The target is a four helix bundle protein from an unclassified Prevotella.

Target sequence, possibly one domain of the protein: MQERRENVIVKKSEKFADRIIKMCKYLSKKKTGDKDMINQIYRSGTSVGANVAESQYAQSRADFLTKMTIALKEANETHYWLGRLNSCGILTEKEYESINIDSEEIIKLLTSITGTVKNG

Starting nanobody, numbered sequentially along the chain: QVQLVESGGGLVQAEGSLRLSCLVSGDLFSTRSVGWYRQAPGKQREFVARITLNGNTKYADSVRGRFTISKDNSKKTLYLQMGSLQPEDTAVYYCRLLTSDGYWGQGTQVTVSS

All structures and outcomes here were computed rather than measured, with each effect judged by comparing predicted interfaces.

## Step 1: L53I

With L53I in the nanobody's CDR2, predicted affinity rose over the starting design. Leu53 had packed against the target's Glu104, whereas Ile53 also reached His79 and Ile107, although the binder's Thr52 loosened its contact with His79. Isoleucine branches closer to the backbone, a shape that probably fitted this patch of helical surface better. The variant became the template for further changes.

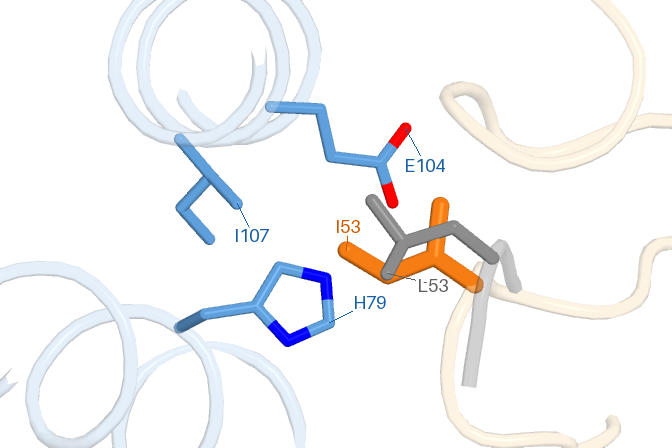
L53I beside the target's His79, Glu104 and Ile107, with the old side chain in gray, the new one in orange and target residues in blue. Throughout, dashed lines are the polar contacts of just the one model drawn; the description keeps to bonds found in a majority of the models.

## Step 2: K58T

K58T, also in CDR2, underperformed the template in silico. Lys58 had formed a salt bridge with the target's Glu93 and a hydrogen bond to its Asn86. The short, uncharged threonine made neither and only grazed Asn86, suggesting that the position needed a polar group able to reach the target. Lysine stayed.

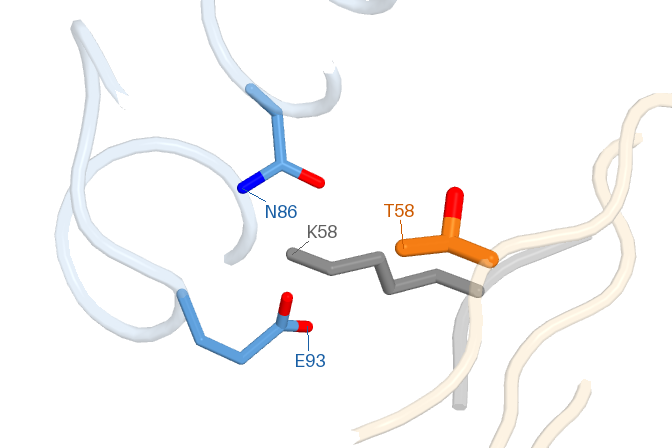
K58T with the target's Asn86 and Glu93.

## Step 3: T99S

The CDR3 change T99S lowered predicted affinity. Threonine and serine both made only marginal contact with the target's Ile101, so the contacts did not explain the loss. The template kept Thr99.

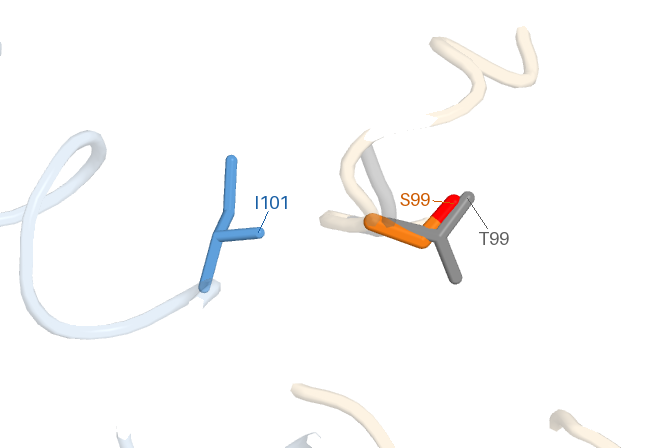
T99S near the target's Ile101.

## Step 4: S33P

When S33P was introduced in CDR1, the modelled interaction became much weaker, and no reliable pose emerged. Ser33 had hydrogen-bonded to the target's Asn100 and Glu104, with a backbone bond to Glu104 as well. Proline has neither a hydroxyl nor a backbone NH, so it probably could not sustain this network. The change was discarded.

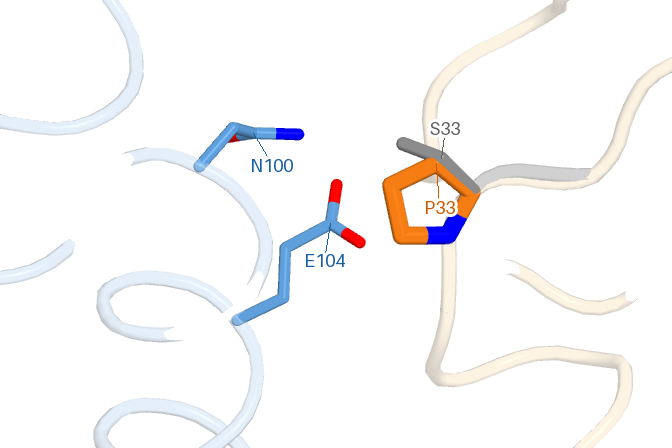
S33P overlaid on the template's pose, with the target's Asn100 and Glu104.

## Step 5: L28I, I53L and N54G

L28I in CDR1, together with I53L and N54G in CDR2, was expected to reduce affinity sharply. Ile28 largely gave up leucine's packing on the target's Lys108. The restored Leu53 packed on Glu104 and Ile107 and made a backbone hydrogen bond to Glu104, but no longer packed on His79, while Gly54 lost asparagine's hydrogen bond to that same histidine. Thinner contact at both Lys108 and His79 may have added up, though no single change could be blamed. None was kept.

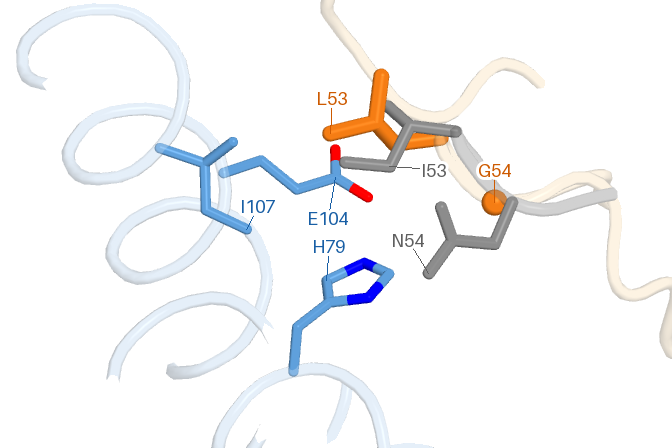
I53L and N54G with the target's His79, Glu104 and Ile107.

## Step 6: L98R

L98R in CDR3 sent predicted affinity far below the template's. Leu98 had packed against the target's Glu97, and the arginine variant could not be placed with confidence. A positive charge near a glutamate might seem attractive, but the binder's Arg96 already paired with Glu97, and the site may have needed leucine's compact, nonpolar shape. Leucine was retained.

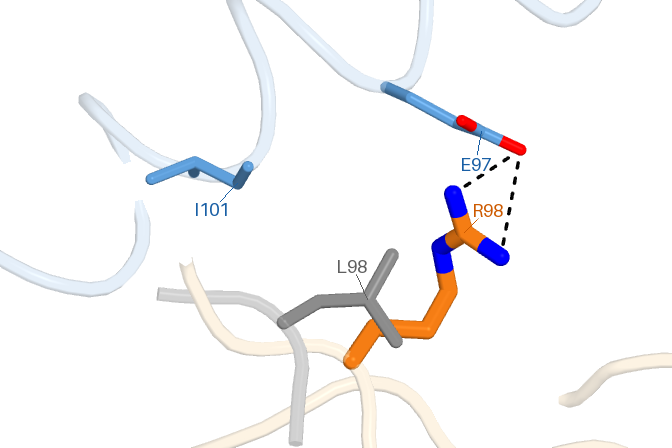
L98R with the target's Glu97 and Ile101.

## Step 7: T31W

For T31W in CDR1, predicted affinity was lower. Thr31 had packed on the target's Lys108, and tryptophan kept that contact while extending to Thr111. The contacts gave no clear reason for the decline, but they showed that touching more of the target need not help. Thr31 remained.

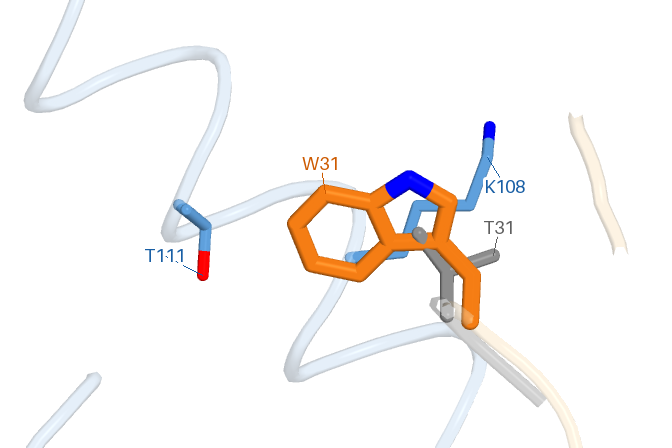
T31W with the target's Lys108 and Thr111.

## Step 8: N54D

N54D in CDR2 left predicted affinity essentially unchanged. Asn54 had hydrogen-bonded to the target's His79, which the similarly sized but negatively charged aspartate hardly contacted. That bond therefore seemed to contribute little on its own. The template stayed as it was.

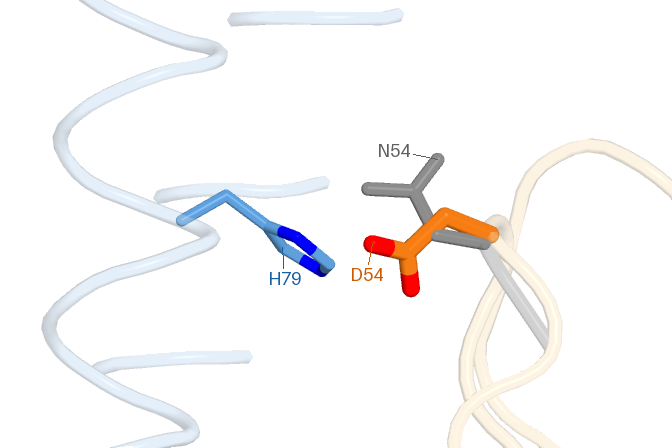
N54D near the target's His79.

## Step 9: T52N

The CDR2 variant T52N outperformed the template in silico. Thr52 had only brushed the target's His79, Tyr96 and Glu104, but Asn52 packed on His79 and hydrogen-bonded to Tyr96. Its amide extends farther than threonine's hydroxyl, which probably let it close a small gap without adding much bulk. Asn52 joined Ile53 in the template.

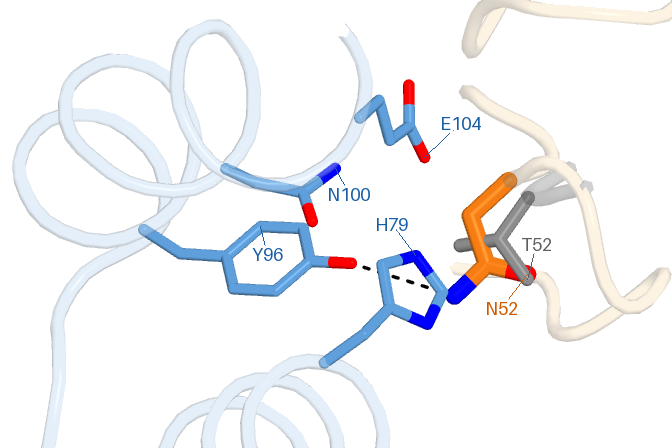
T52N among the target's His79, Tyr96, Asn100 and Glu104.

## Step 10: L98P

With L98P in CDR3, predicted affinity fell steeply. Proline still packed on the target's Glu97, as leucine had, and also lay against Ile101, so lost contacts did not account for the result. Its ring restricts the backbone and may have strained the base of the loop. The change was dropped.

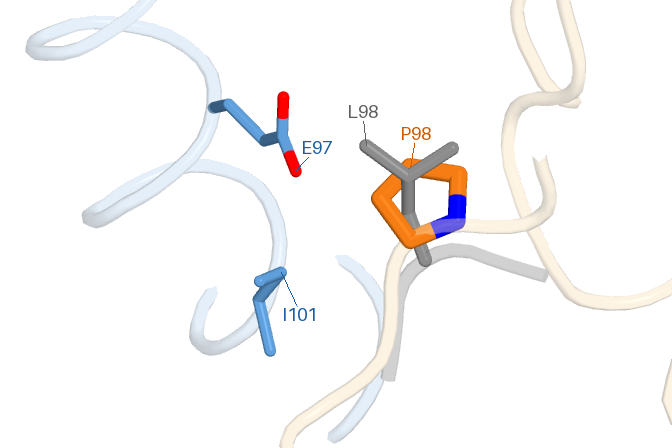
L98P with the target's Glu97 and Ile101.

## Step 11: R32Y

R32Y in CDR1 made the modelled interaction far weaker. Arg32 had packed along the target's Glu104 and Glu105 and formed a salt bridge with the latter, whereas the tyrosine variant yielded no dependable pose. A rigid, neutral ring was probably a poor substitute for a flexible, positive side chain on this acidic stretch. The template kept its arginine.

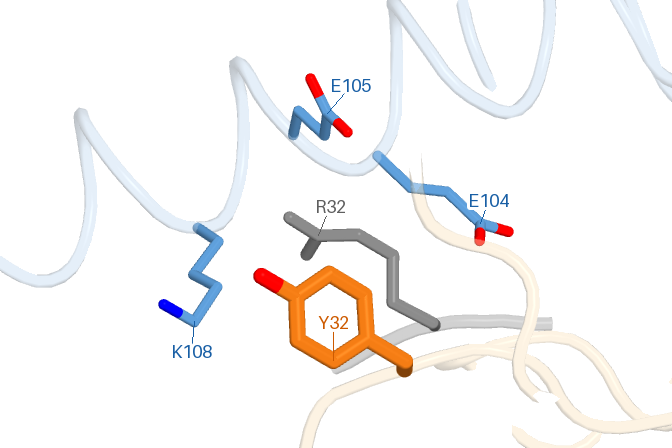
R32Y with the target's Glu104, Glu105 and Lys108.

## Step 12: N54K, K58N and G102D

Combining N54K and K58N in CDR2 with G102D in CDR3 raised predicted affinity. Lys54 preserved packing on the target's His79 without asparagine's hydrogen bond. Asn58 traded lysine's salt bridge with the target's Glu93 for a hydrogen bond and packing on the same residue, keeping a partner that threonine had lost in step 2. Position 102 had no consistent target contact before or after. The gain could not be assigned to any one change, and all three entered the template.

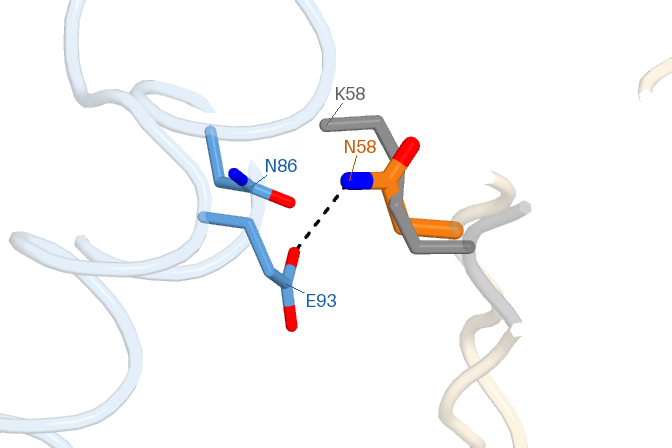
K58N with the target's Asn86 and Glu93.

## Step 13: L28V, L98M and T99I

A variant carrying L28V in CDR1 and both L98M and T99I in CDR3 underperformed heavily in silico. The shorter Val28 scarcely reached the target's Lys108. Leu98 had by now packed on both Glu97 and Ile101 of the target, but methionine only skimmed Ile101, as position 99 did with either side chain. Lost packing at the two leucine sites was a plausible cause, although their effects were not separated. The set was rejected.

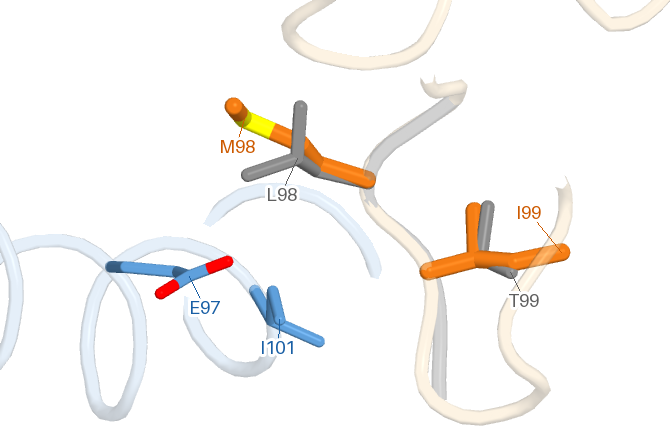
L98M and T99I with the target's Glu97 and Ile101.

## Step 14: N58W

After N58W in CDR2, predicted affinity was much lower. Tryptophan abandoned asparagine's contacts with the target's Glu93, instead packing on Gly83 and Tyr96 and hydrogen-bonding to Ser87. Elsewhere in the loop, Asn52 lost its hydrogen bond to the target's Tyr96, Ile53 its backbone bond to Glu104, and Lys54 its packing on His79. The large ring apparently made room for itself at its neighbors' expense. Asn58 stayed.

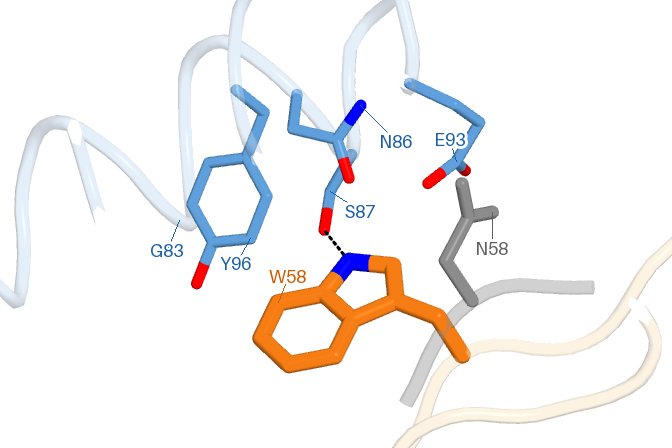
N58W among the target's Gly83, Asn86, Ser87, Glu93 and Tyr96.

## Step 15: I53F

I53F in CDR2 was expected to reduce affinity. Phenylalanine packed on the same target residues as isoleucine, His79, Glu104 and Ile107, but lacked the backbone hydrogen bond to Glu104. The binder's Arg50 gained packing on Glu93 and its Lys54 a hydrogen bond to Asn76, while Thr31 lost its packing on Lys108. This pattern suggested that the ring had shifted the binder into a less favorable fit. Isoleucine was kept.

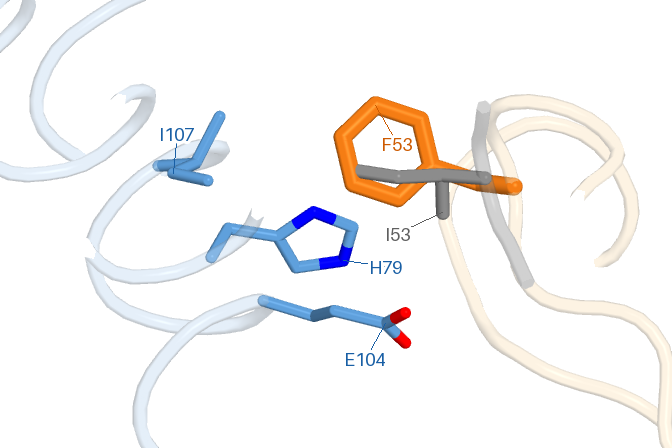
I53F with the target's His79, Glu104 and Ile107.

## Step 16: R50W

R50W, at the start of CDR2, caused a large fall in predicted affinity and left the pose uncertain. Arg50 had done three jobs on the target: a salt bridge with Glu93, a hydrogen bond to Asn86 and packing on Tyr96. Tryptophan offers a broad packing surface, but probably could not replace arginine's charge and multiple hydrogen-bond donors. It was not adopted.

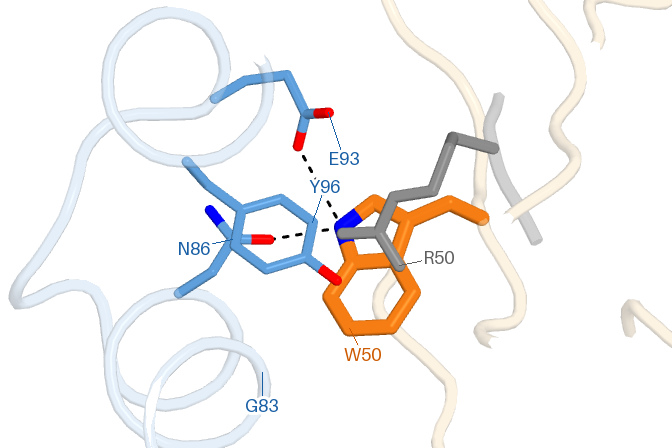
R50W among the target's Gly83, Asn86, Glu93 and Tyr96.

## Step 17: R50P

With R50P at the same position, the modelled interaction was again much weaker, with no trustworthy pose. Proline lacks the reach and charge behind arginine's contacts with the target's Asn86, Glu93 and Tyr96, and it may also have distorted the binder's strand. Similar losses from a large and a small replacement pointed to a need for arginine's particular chemistry. Arg50 remained.

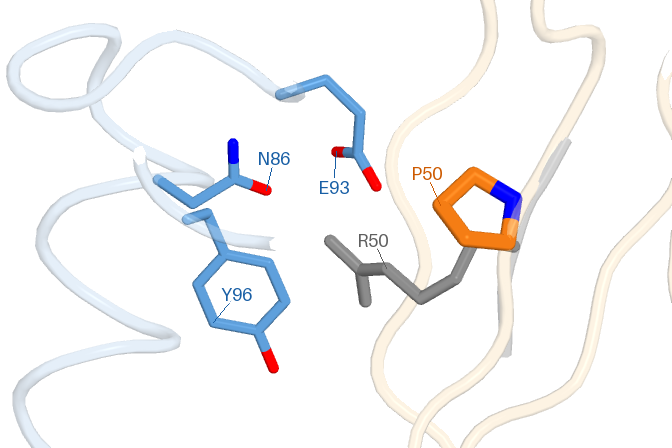
R50P overlaid on the template's pose, with the target's Asn86, Glu93 and Tyr96.

## Step 18: S33G, N52R and L98Y

S33G in CDR1, N52R in CDR2 and L98Y in CDR3 together lowered predicted affinity greatly, and the binder had no well-defined placement. Glycine removed the hydroxyl that had bonded to the target's Asn100 and Glu104. Arginine added bulk where Asn52 had met His79 and Tyr96, as did tyrosine where Leu98 had rested on Glu97 and Ile101. Any of these could have disrupted the interface, and none was carried forward.

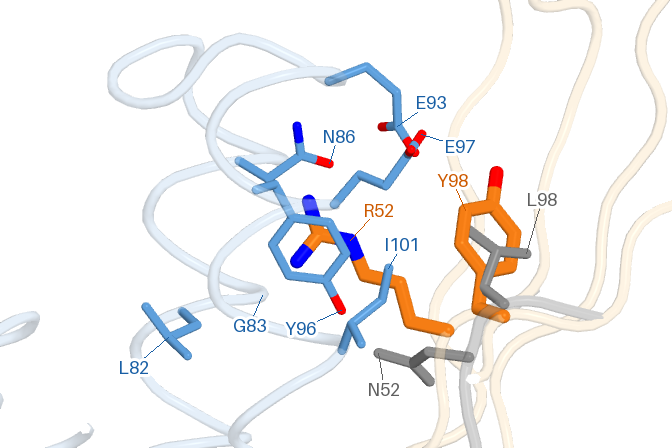
N52R and L98Y overlaid on the template's pose, with target residues including Tyr96, Glu97 and Ile101.

## Step 19: N58Q

N58Q in CDR2 underperformed the template by a wide margin in silico. Glutamine carries the same amide on a chain one methylene longer, and it hydrogen-bonded to the side chain and backbone of the target's Asn86 in place of asparagine's contacts with Glu93. The binder's Lys54 gained a hydrogen bond to Asn76, but Ile53 lost its backbone bond to Glu104. The extra length seemed to redirect the amide and unsettle the loop, so Asn58 was retained.

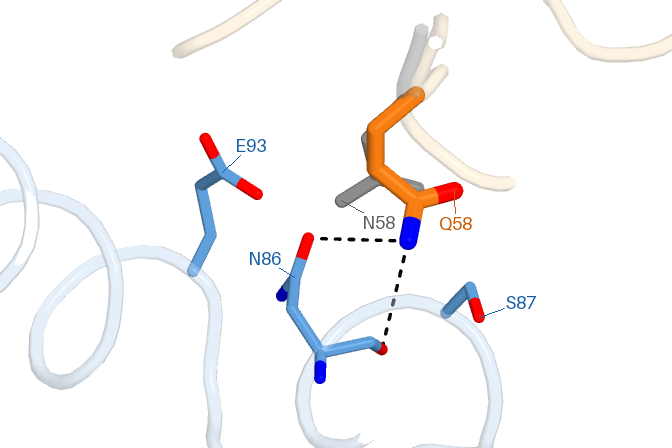
N58Q with the target's Asn86, Ser87 and Glu93.

## What the target favors

The best design was the template from step 12, carrying T52N, L53I, N54K, K58N and G102D. Its predicted affinity was far higher than the starting nanobody's, and its interface was modelled with confidence.

Final sequence: QVQLVESGGGLVQAEGSLRLSCLVSGDLFSTRSVGWYRQAPGKQREFVARINIKGNTNYADSVRGRFTISKDNSKKTLYLQMGSLQPEDTAVYYCRLLTSDDYWGQGTQVTVSS

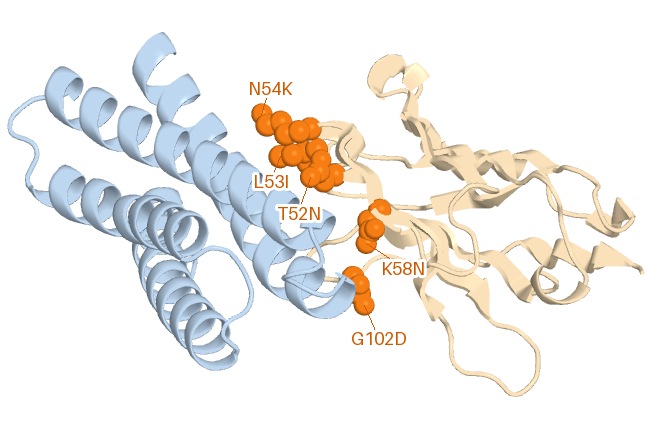
The final complex, with the target in pale blue, the binder in pale orange and side chains that differ from the start as orange spheres.

The predictions favored positive and hydrogen-bonding side chains facing the target's glutamates. The binder's Arg50 paired with Glu93 and its Arg32 with Glu105, while the small hydroxyl of Ser33 engaged Asn100 and Glu104. Every replacement tried at these three positions erased the confident pose. The binder's Arg96 and Tyr37 bonded to Glu97 and its Phe47 packed on Glu93, but these were never varied.

Elsewhere in CDR2, the models preferred precise fit to size: a branched aliphatic Ile53 against the target's His79, Glu104 and Ile107, and a short amide at 52 bridging His79 and Tyr96. Position 58 did best with a polar side chain engaging Glu93, as lysine and asparagine did and threonine, tryptophan and glutamine did not. Position 54 seemed more tolerant, and the separate value of Lys54, Asn58 and Asp102 remained unknown.

The predictions also favored keeping Leu98 against the target's Glu97 and Ile101, Thr31 on Lys108 and Thr99 near Ile101. Leu28 on Lys108 looked worth keeping too, though it was only changed in combination. They argued against proline at 33, 50 or 98, against aromatic rings at 31, 32, 50, 53 or 58, and against gaining new contacts at the cost of the hydrogen bonds and packing already holding the loops on the target.